Mutating a minibinder against a tail assembly chaperone

Target, tail assembly chaperone: MTDKTNTSAFGMEAFFTREKASLGVKLPLYTPAGAKTEHWLRIRGIDSDEFRAAEADARRDAVRVAGIEDLEERRLAIQDAQRSLIATLVIDWSFEQECTHDNVMKFFREAPQIQDAVDKAASRRALFFVNESSDSQPTQNTSSD

Starting binder: SKNLKLSEKASRVVLRAFIKTADNLSGENFLKLLKEDPDYSEVKDEIISAIKKAGAKTSDEIFFFLIQRLAQ

The predicted pose of the binder on its target:
Amino acid sequence: MTDKTNTSAFGMEAFFTREKASLGVKLPLYTPAGAKTEHWLRIRGIDSDEFRAAEADARRDAVRVAGIEDLEERRLAIQDAQRSLIATLVIDWSFEQECTHDNVMKFFREAPQIQDAVDKAASRRALFFVNESSDSQPTQNTSSD
Amino acid sequence: SKNLKLSEKASRVVLRAFIKTADNLSGENFLKLLKEDPDYSEVKDEIISAIKKAGAKTSDEIFFFLIQRLAQ
Repeated sequence: MTDKTNTSAFGMEAFFTREKASLGVKLPLYTPAGAKTEHWLRIRGIDSDEFRAAEADARRDAVRVAGIEDLEERRLAIQDAQRSLIATLVIDWSFEQECTHDNVMKFFREAPQIQDAVDKAASRRALFFVNESSDSQPTQNTSSD
Repeated sequence: SKNLKLSEKASRVVLRAFIKTADNLSGENFLKLLKEDPDYSEVKDEIISAIKKAGAKTSDEIFFFLIQRLAQ
């Protein structure tokens, strides 16, 4: 059955990012002082259908937010919109509280450095593409050529 | 005059730049953030063309024009 497989090792599915982004990856959490903890967030990527739907909703709301006349009210609304978008990236977490959008929002308001980390990680497409063994395994995958 | 609808990719770039203006709400800052977006090069010609067709000249005019296009 496989004797004529002159495969280049890649089929079209090797380029599929949507499904991999939706499955998510675990992001380990550190205290503000830098100590690694047992806690984690499972996050989806920006190519996921769920995040793209949230972006579409944010686009529809952007005109209202930009039209807010009070500068401080507008600034806070923009911050909240950004936080809300990034919160949709969180699929699950290790905390005892239920991982709901509201609870993620509360967490991000008190831990903005984690909000920033989630934003950066979800934007790294390669993080969701590669076999996870390369970033979680101790065996060296260093470029040994 | 109002057939200046942005593609989905361009709309995503504009939205990301807008959201990042929370701490500095000027048209100049918006344009800086827009041009820094990793996908900007792919949508640059479309955005510039839309701005020219709308006649938006200042950074603030461009800012408000592009935000209005997000609502389609």

All structures and binding outcomes here come from computation, not experiment.

1. In the starting binder, S11 on helix 1 rests against target R59, and I67 on helix 4 against target V63. What does S11->A/I67->L do? Prediction: The binder is less likely to bind, by the model, and cannot be placed reliably on the target. Losing serine's hydroxyl or moving isoleucine's branch point could be responsible. The starting sequence remains the working design.

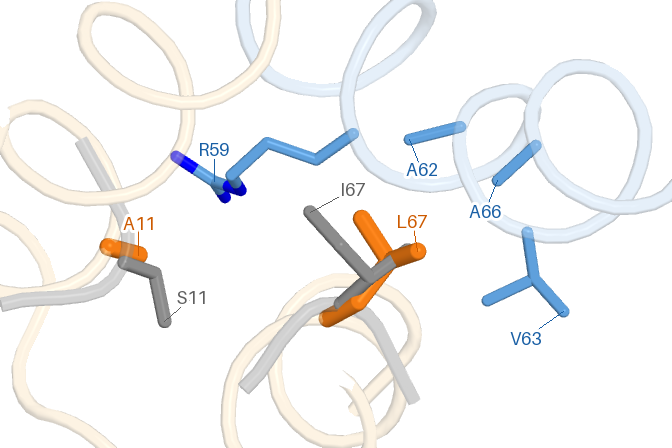
S11->A/I67->L near target R59, V63 and A66, with old side chains gray, new ones orange and target residues blue. Each close-up shows one of several predicted models, with close polar atoms joined by dashes; the description keeps to bonds found in a majority of the models.

2. Binder L25, in a loop, lies against target R74, while binder I67 meets target V63. How does L25->V/I67->R fare? Prediction: Binding becomes far less likely, and the model finds no dependable arrangement. Valine has less reach than leucine, and arginine brings charge to a nonpolar contact, so either may hurt. Neither is kept.

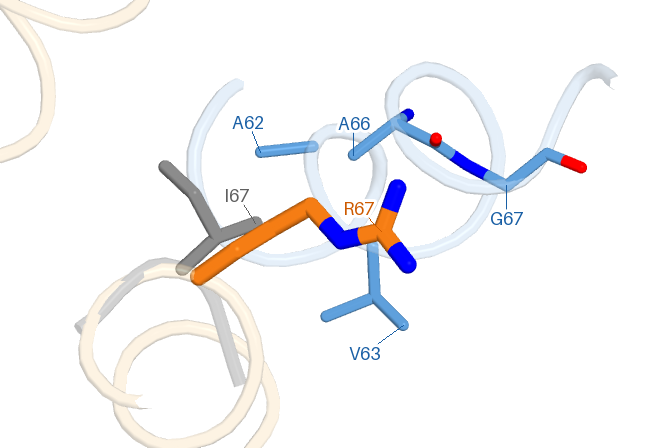
I67->R overlaid on the earlier pose, beside target A62, V63 and A66.

3. On binder helix 1, E8 forms a salt bridge with target R52, and A22 sits against target I78 and Q79. What follows from E8->R/A22->R? Prediction: The model rates this pair much less likely to bind and leaves its position uncertain. Plausibly, binder R8 repels target R52, or binder R22 is too bulky for an alanine's place. Both are dropped.

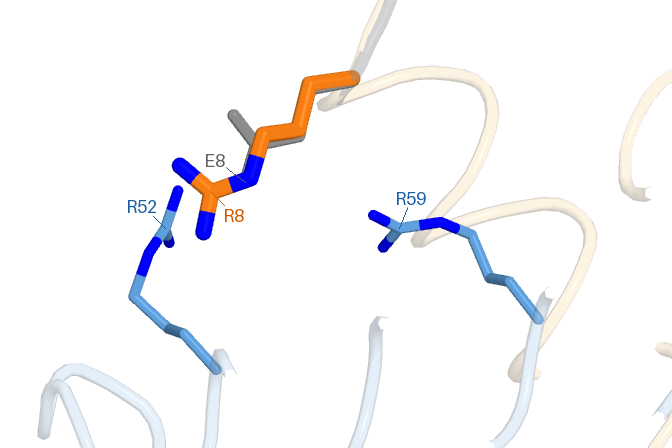
E8->R overlaid on the earlier pose, with target R52 and R59.

4. Binder E8 pairs with target R52, and T21, also on helix 1, only grazes target I78. What about E8->D/T21->G? Prediction: The modelled chance of binding falls steeply, with no trustworthy complex to inspect. Aspartate keeps the charge on a shorter arm, and glycine tends to loosen helices, but their effects cannot be separated. The working design stands.

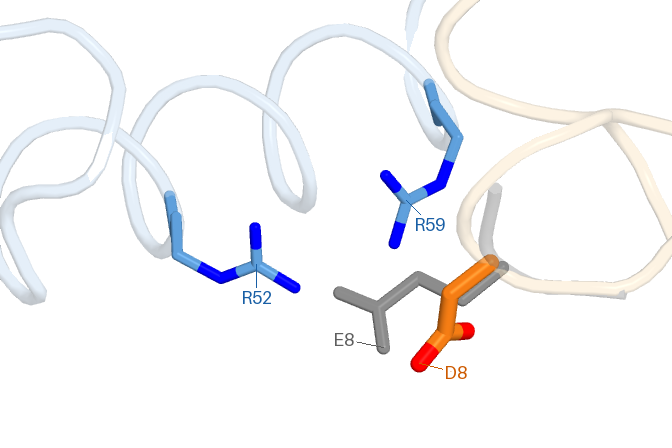
E8->D overlaid on the earlier pose, near target R52 and R59.

5. Binder I67 makes a hydrophobic contact with target V63. What happens with I67->A alone? Prediction: By the model, the binder is far less likely to bind, and its placement is unreliable. Isoleucine's bulk probably helps cover the target or support the binder's own fold, which a lone methyl group cannot do. I67 stays.

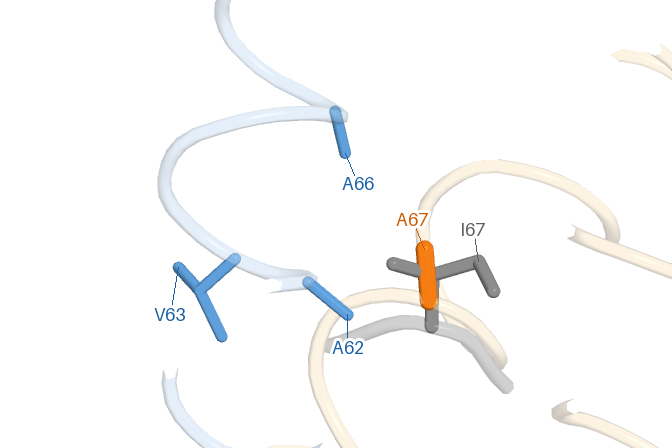
I67->A beside target A62, V63 and A66.

6. Binder I19 on helix 1 touches target Q82, and A71 near the end of helix 4 touches target V63. What is the effect of I19->F/A71->M? Prediction: This binder is far more likely to bind, by the model, and becomes the working design. F19 spreads across target A81, Q82 and L85, while M71 keeps the V63 contact. Binder R12 loses its hydrogen bond to the target's I46 backbone and its contact with R52, binder L15 leaves target E55, and binder E8 nears that like-charged residue. The ring's wider nonpolar coverage is a plausible explanation, though neither mutation is tested alone.

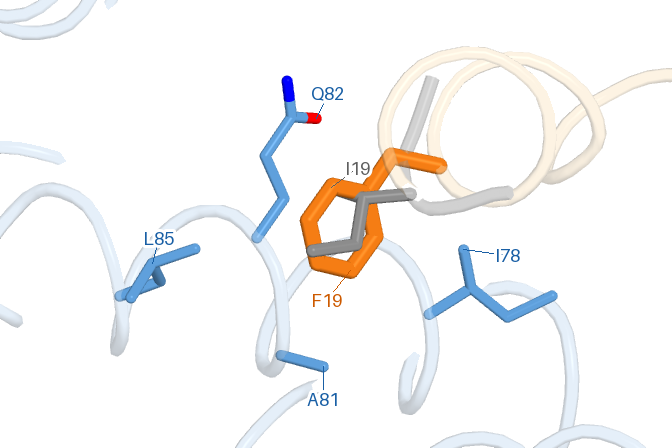
I19->F among target I78, A81, Q82 and L85.

7. On binder helix 1, L15 leans on target R59, and F18 covers target A62, V65, A66 and I78. Where does L15->A/F18->I lead? Prediction: Binding is much less likely, and the model cannot settle on a complex. Both mutations shrink nonpolar side chains, probably leaving gaps in the middle of the interface. The pair is discarded.

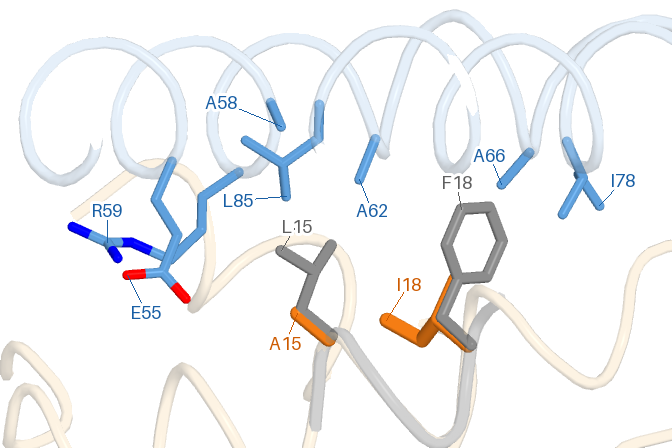
L15->A/F18->I overlaid on the earlier pose, with target A58, R59, A62, A66 and I78.

8. Binder D23, in the loop after helix 1, forms a salt bridge with target R75, and binder M71 touches target V63. How does D23->I/M71->Y compare? Prediction: The model makes it far less likely to bind and gives no reliable placement. Isoleucine cannot replace the charge pairing, and a rigid tyrosine may fit poorly at the helix end. Neither carries forward.

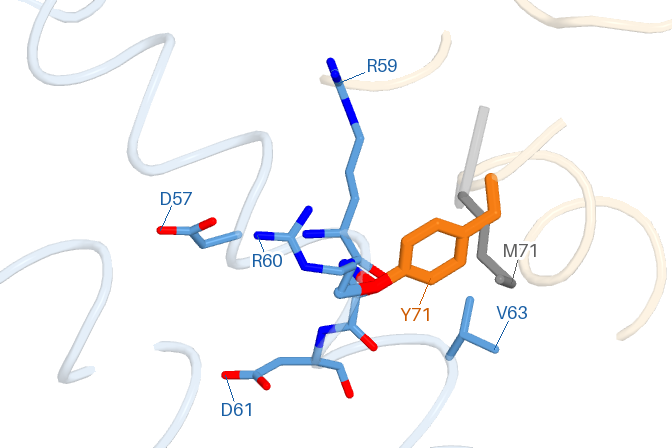
M71->Y near target R59, R60 and V63.

9. Binder L15 contacts target R59, and binder D23 pairs with target R75. What comes of L15->F/D23->W? Prediction: A large drop in the modelled likelihood of binding leaves the working design unchanged. The variant's position is uncertain, but phenylalanine may crowd the target helix, and tryptophan gives up the negative charge facing R75.

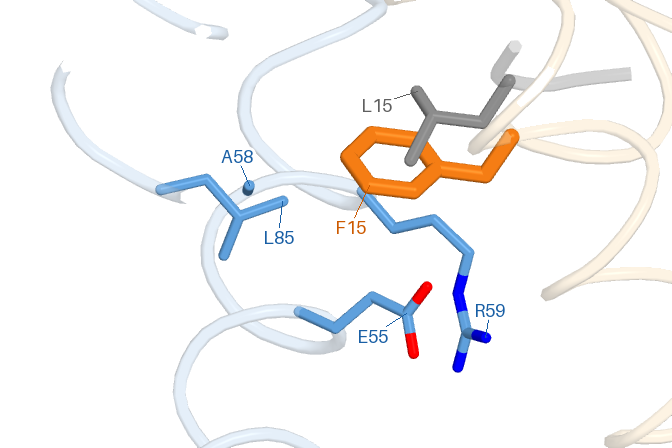
L15->F beside target E55, A58, R59 and L85.

10. Binder E8 bridges to target R52 and lies near E55, while binder F18 sits on the target's A62, V65, A66 and I78. What does E8->D/F18->Y do? Prediction: The variant is much less likely to bind, by the model, and is set aside. Yet D8 forms salt bridges with target R52 and R59, and Y18 hydrogen-bonds to the target's A62 backbone, though it loses V65. Burying a hydroxyl in this nonpolar patch may cost more than the bond returns, but the aspartate could also be at fault.

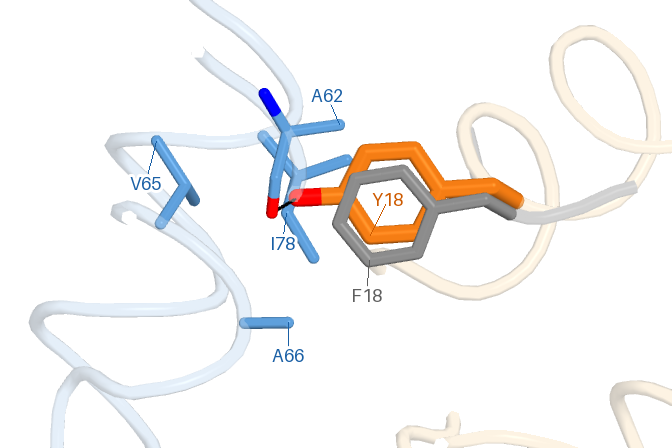
F18->Y among target A62, V65, A66 and I78.

11. Binder M71 lies against target V63. How does M71->F fare by itself? Prediction: Binding is less likely in the model, so methionine stays. F71 contacts target R60 in place of V63. A stiff aromatic ring seems ill suited to this end of helix 4, consistent with the tyrosine in round 8.

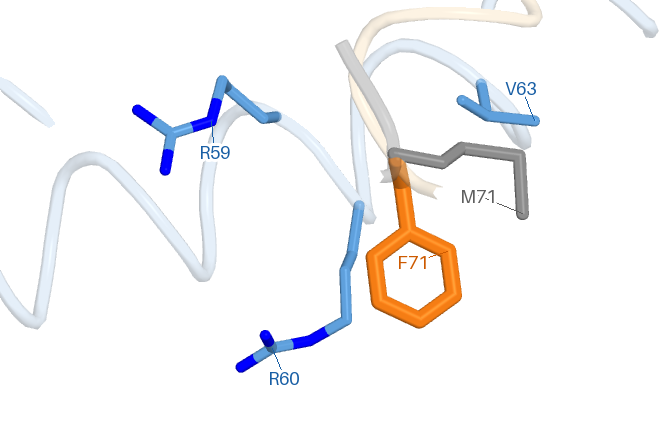
M71->F near target R59, R60 and V63.

12. Binder R12 on helix 1 lies against target E55 and forms a salt bridge with it, while binder F19 covers target A81, Q82 and L85. What follows from R12->Y/F19->S? Prediction: The model finds the binder far less likely to bind and cannot position it with assurance. The pair removes both a complementary charge and a broad hydrophobic surface, and either loss might suffice. It is not kept.

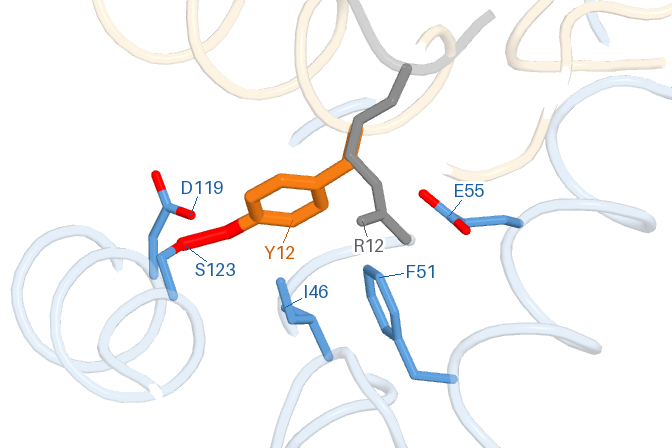
R12->Y near target I46, F51 and E55.

13. The binder's loop residue L25 now touches target R74 and I78. What is the effect of L25->Q? Prediction: The binder is more likely to bind, by the model, and Q25 joins the working design. Glutamine keeps both contacts, reaches target L71 and hydrogen-bonds to R74, while binder L15 gains contact with target A58. This spot probably suits a side chain with a nonpolar stem for packing and a polar tip for the arginine.

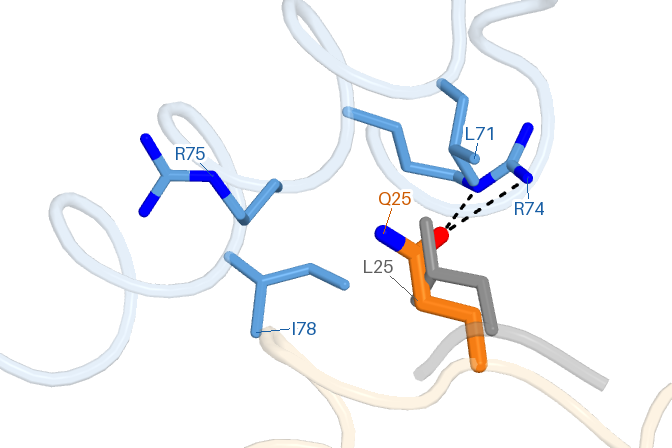
L25->Q with target L71, R74, R75 and I78.

14. Binder M71 touches target V63, and the binder's last residue, Q72, has no lasting contact with the target. What about M71->G/Q72->N? Prediction: The modelled likelihood of binding rises, and both mutations carry forward. G71 only brushes target R59, R60 and V63, and N72 stays free of the target. The contacts do not explain the gain, but the methionine appears dispensable, which points toward F19 as the main contributor in round 6.

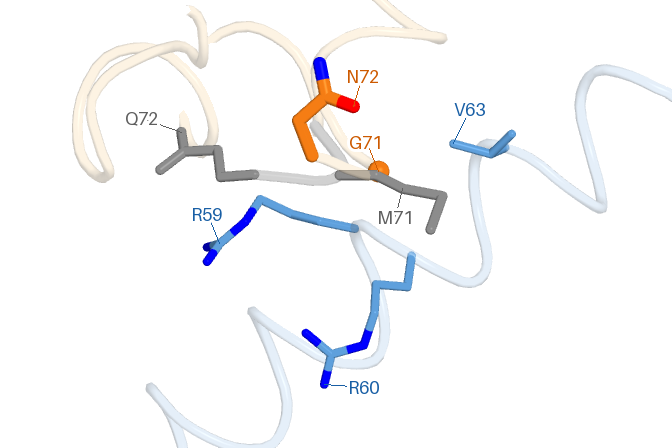
M71->G/Q72->N near target R59, R60 and V63.

15. In the working design, binder I67 now rests on target A66. Where does I67->P lead? Prediction: Binding becomes far less likely, by the model, so isoleucine remains. P67 scarcely reaches target V63 and A66. Binder S11 loses target R59, and binder D23 its salt bridge to R75. New links from binder F19 to target A58 and from binder Q25 to the target's L71 backbone do not compensate. Proline probably distorts helix 4 while removing bulk, as alanine also removed it in round 5.

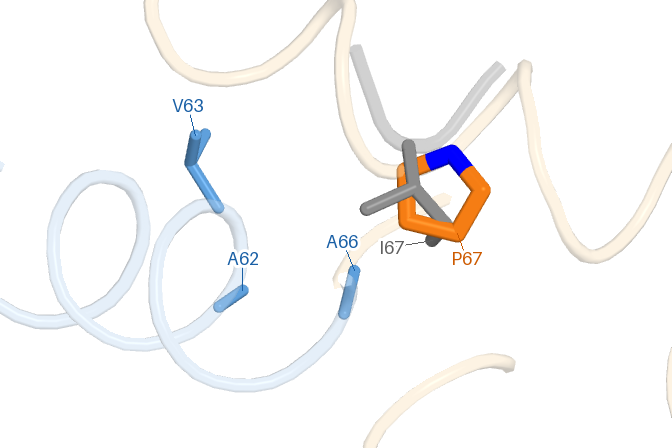
I67->P beside target A62, V63 and A66.

16. Binder F19 covers target A81, Q82 and L85, and L70 on helix 4 meets target R59. How does F19->Y/L70->V compare? Prediction: The model finds it about equally likely to bind, and the working design is retained. Y19 holds A81 and Q82 but not L85, and V70 still meets R59. Binder I67 gains target A62 as binder L15 loses A58. Keeping an aromatic ring and a branched nonpolar side chain seems to preserve enough packing, though opposing effects could cancel.

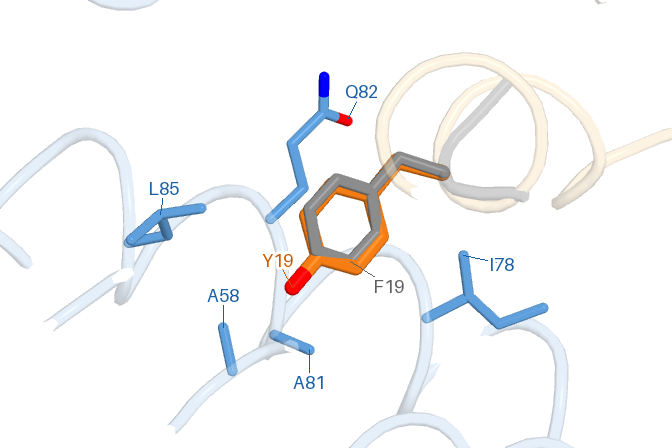
F19->Y among target A58, I78, A81, Q82 and L85.

17. Binder Q68 on helix 4 makes only glancing contact with target V63. What does Q68->E do? Prediction: The likelihood of binding is essentially unchanged in the model, and Q68 stays. E68 skims V63 just as lightly, and binder R12 is no longer near the like-charged target R125. The position is probably too peripheral for the added charge to matter.

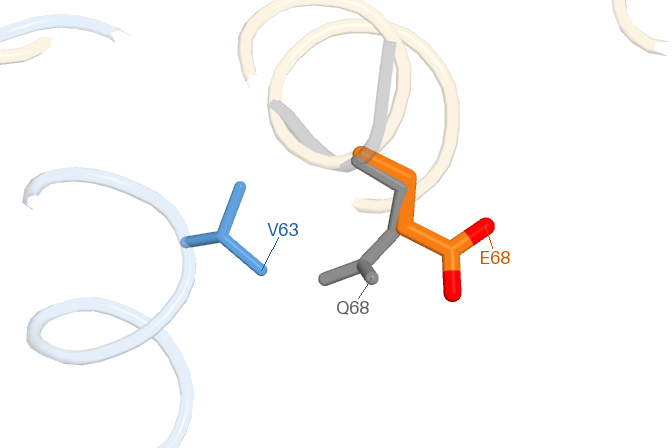
Q68->E beside target V63.

18. Binder F63 on helix 4 has no persistent contact with the target. What happens with F63->I? Prediction: By the model, the binder is less likely to bind, and the mutation is dropped. I63 also stays off the target, while binder F19 gains target A58, binder I67 gains A62, and binder Q25 hydrogen-bonds to the target's L71 backbone. These contacts do not account for the decline; perhaps the ring supports the binder's own fold.

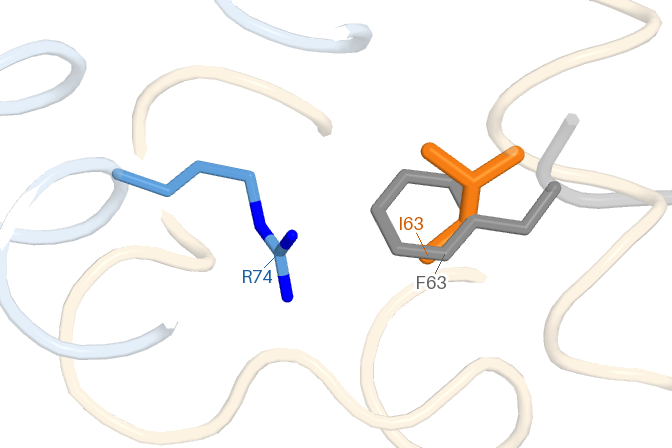
F63->I with target R74.

The best design is the one from round 14, carrying I19->F/L25->Q/A71->G/Q72->N. By the model, it is far more likely to bind than the starting binder, and its interface is predicted with confidence.

Final binder: SKNLKLSEKASRVVLRAFFKTADNQSGENFLKLLKEDPDYSEVKDEIISAIKKAGAKTSDEIFFFLIQRLGN

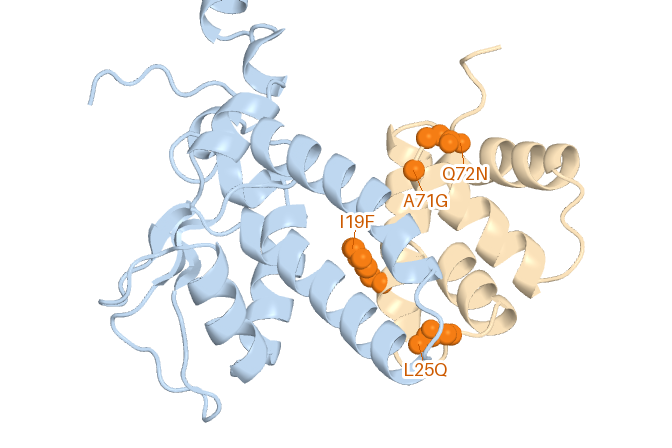
The whole final complex, with the target pale blue, the binder pale orange and side chains that differ from the start as orange spheres.

The predictions favor a hydrophobic center on binder helix 1: leucine at 15 against target A58 and R59, phenylalanine at 18 over A62, V65, A66 and I78, an aromatic ring at 19 by A81, Q82 and L85, and a small alanine at 22 against I78. Binder helix 4 adds isoleucine at 67 beside target A66 and a branched nonpolar residue at 70 which, like binder S11, meets target R59.

Around that center, the favored designs pair binder E8 with target R52, binder R12 with target E55, and binder D23 with target R75, while glutamine at binder 25 hydrogen-bonds to target R74. Support for the salt bridges and for positions 11, 15, 18 and 22 is less direct, since they change only in paired mutations.

The predictions weigh against shrinking or kinking binder position 67, placing an aromatic ring at 71, where glycine suffices, and trading F63 for isoleucine. They also disfavor variants that remove the complementary charges, resize L15 or add a hydroxyl to F18, even when new polar bonds appear.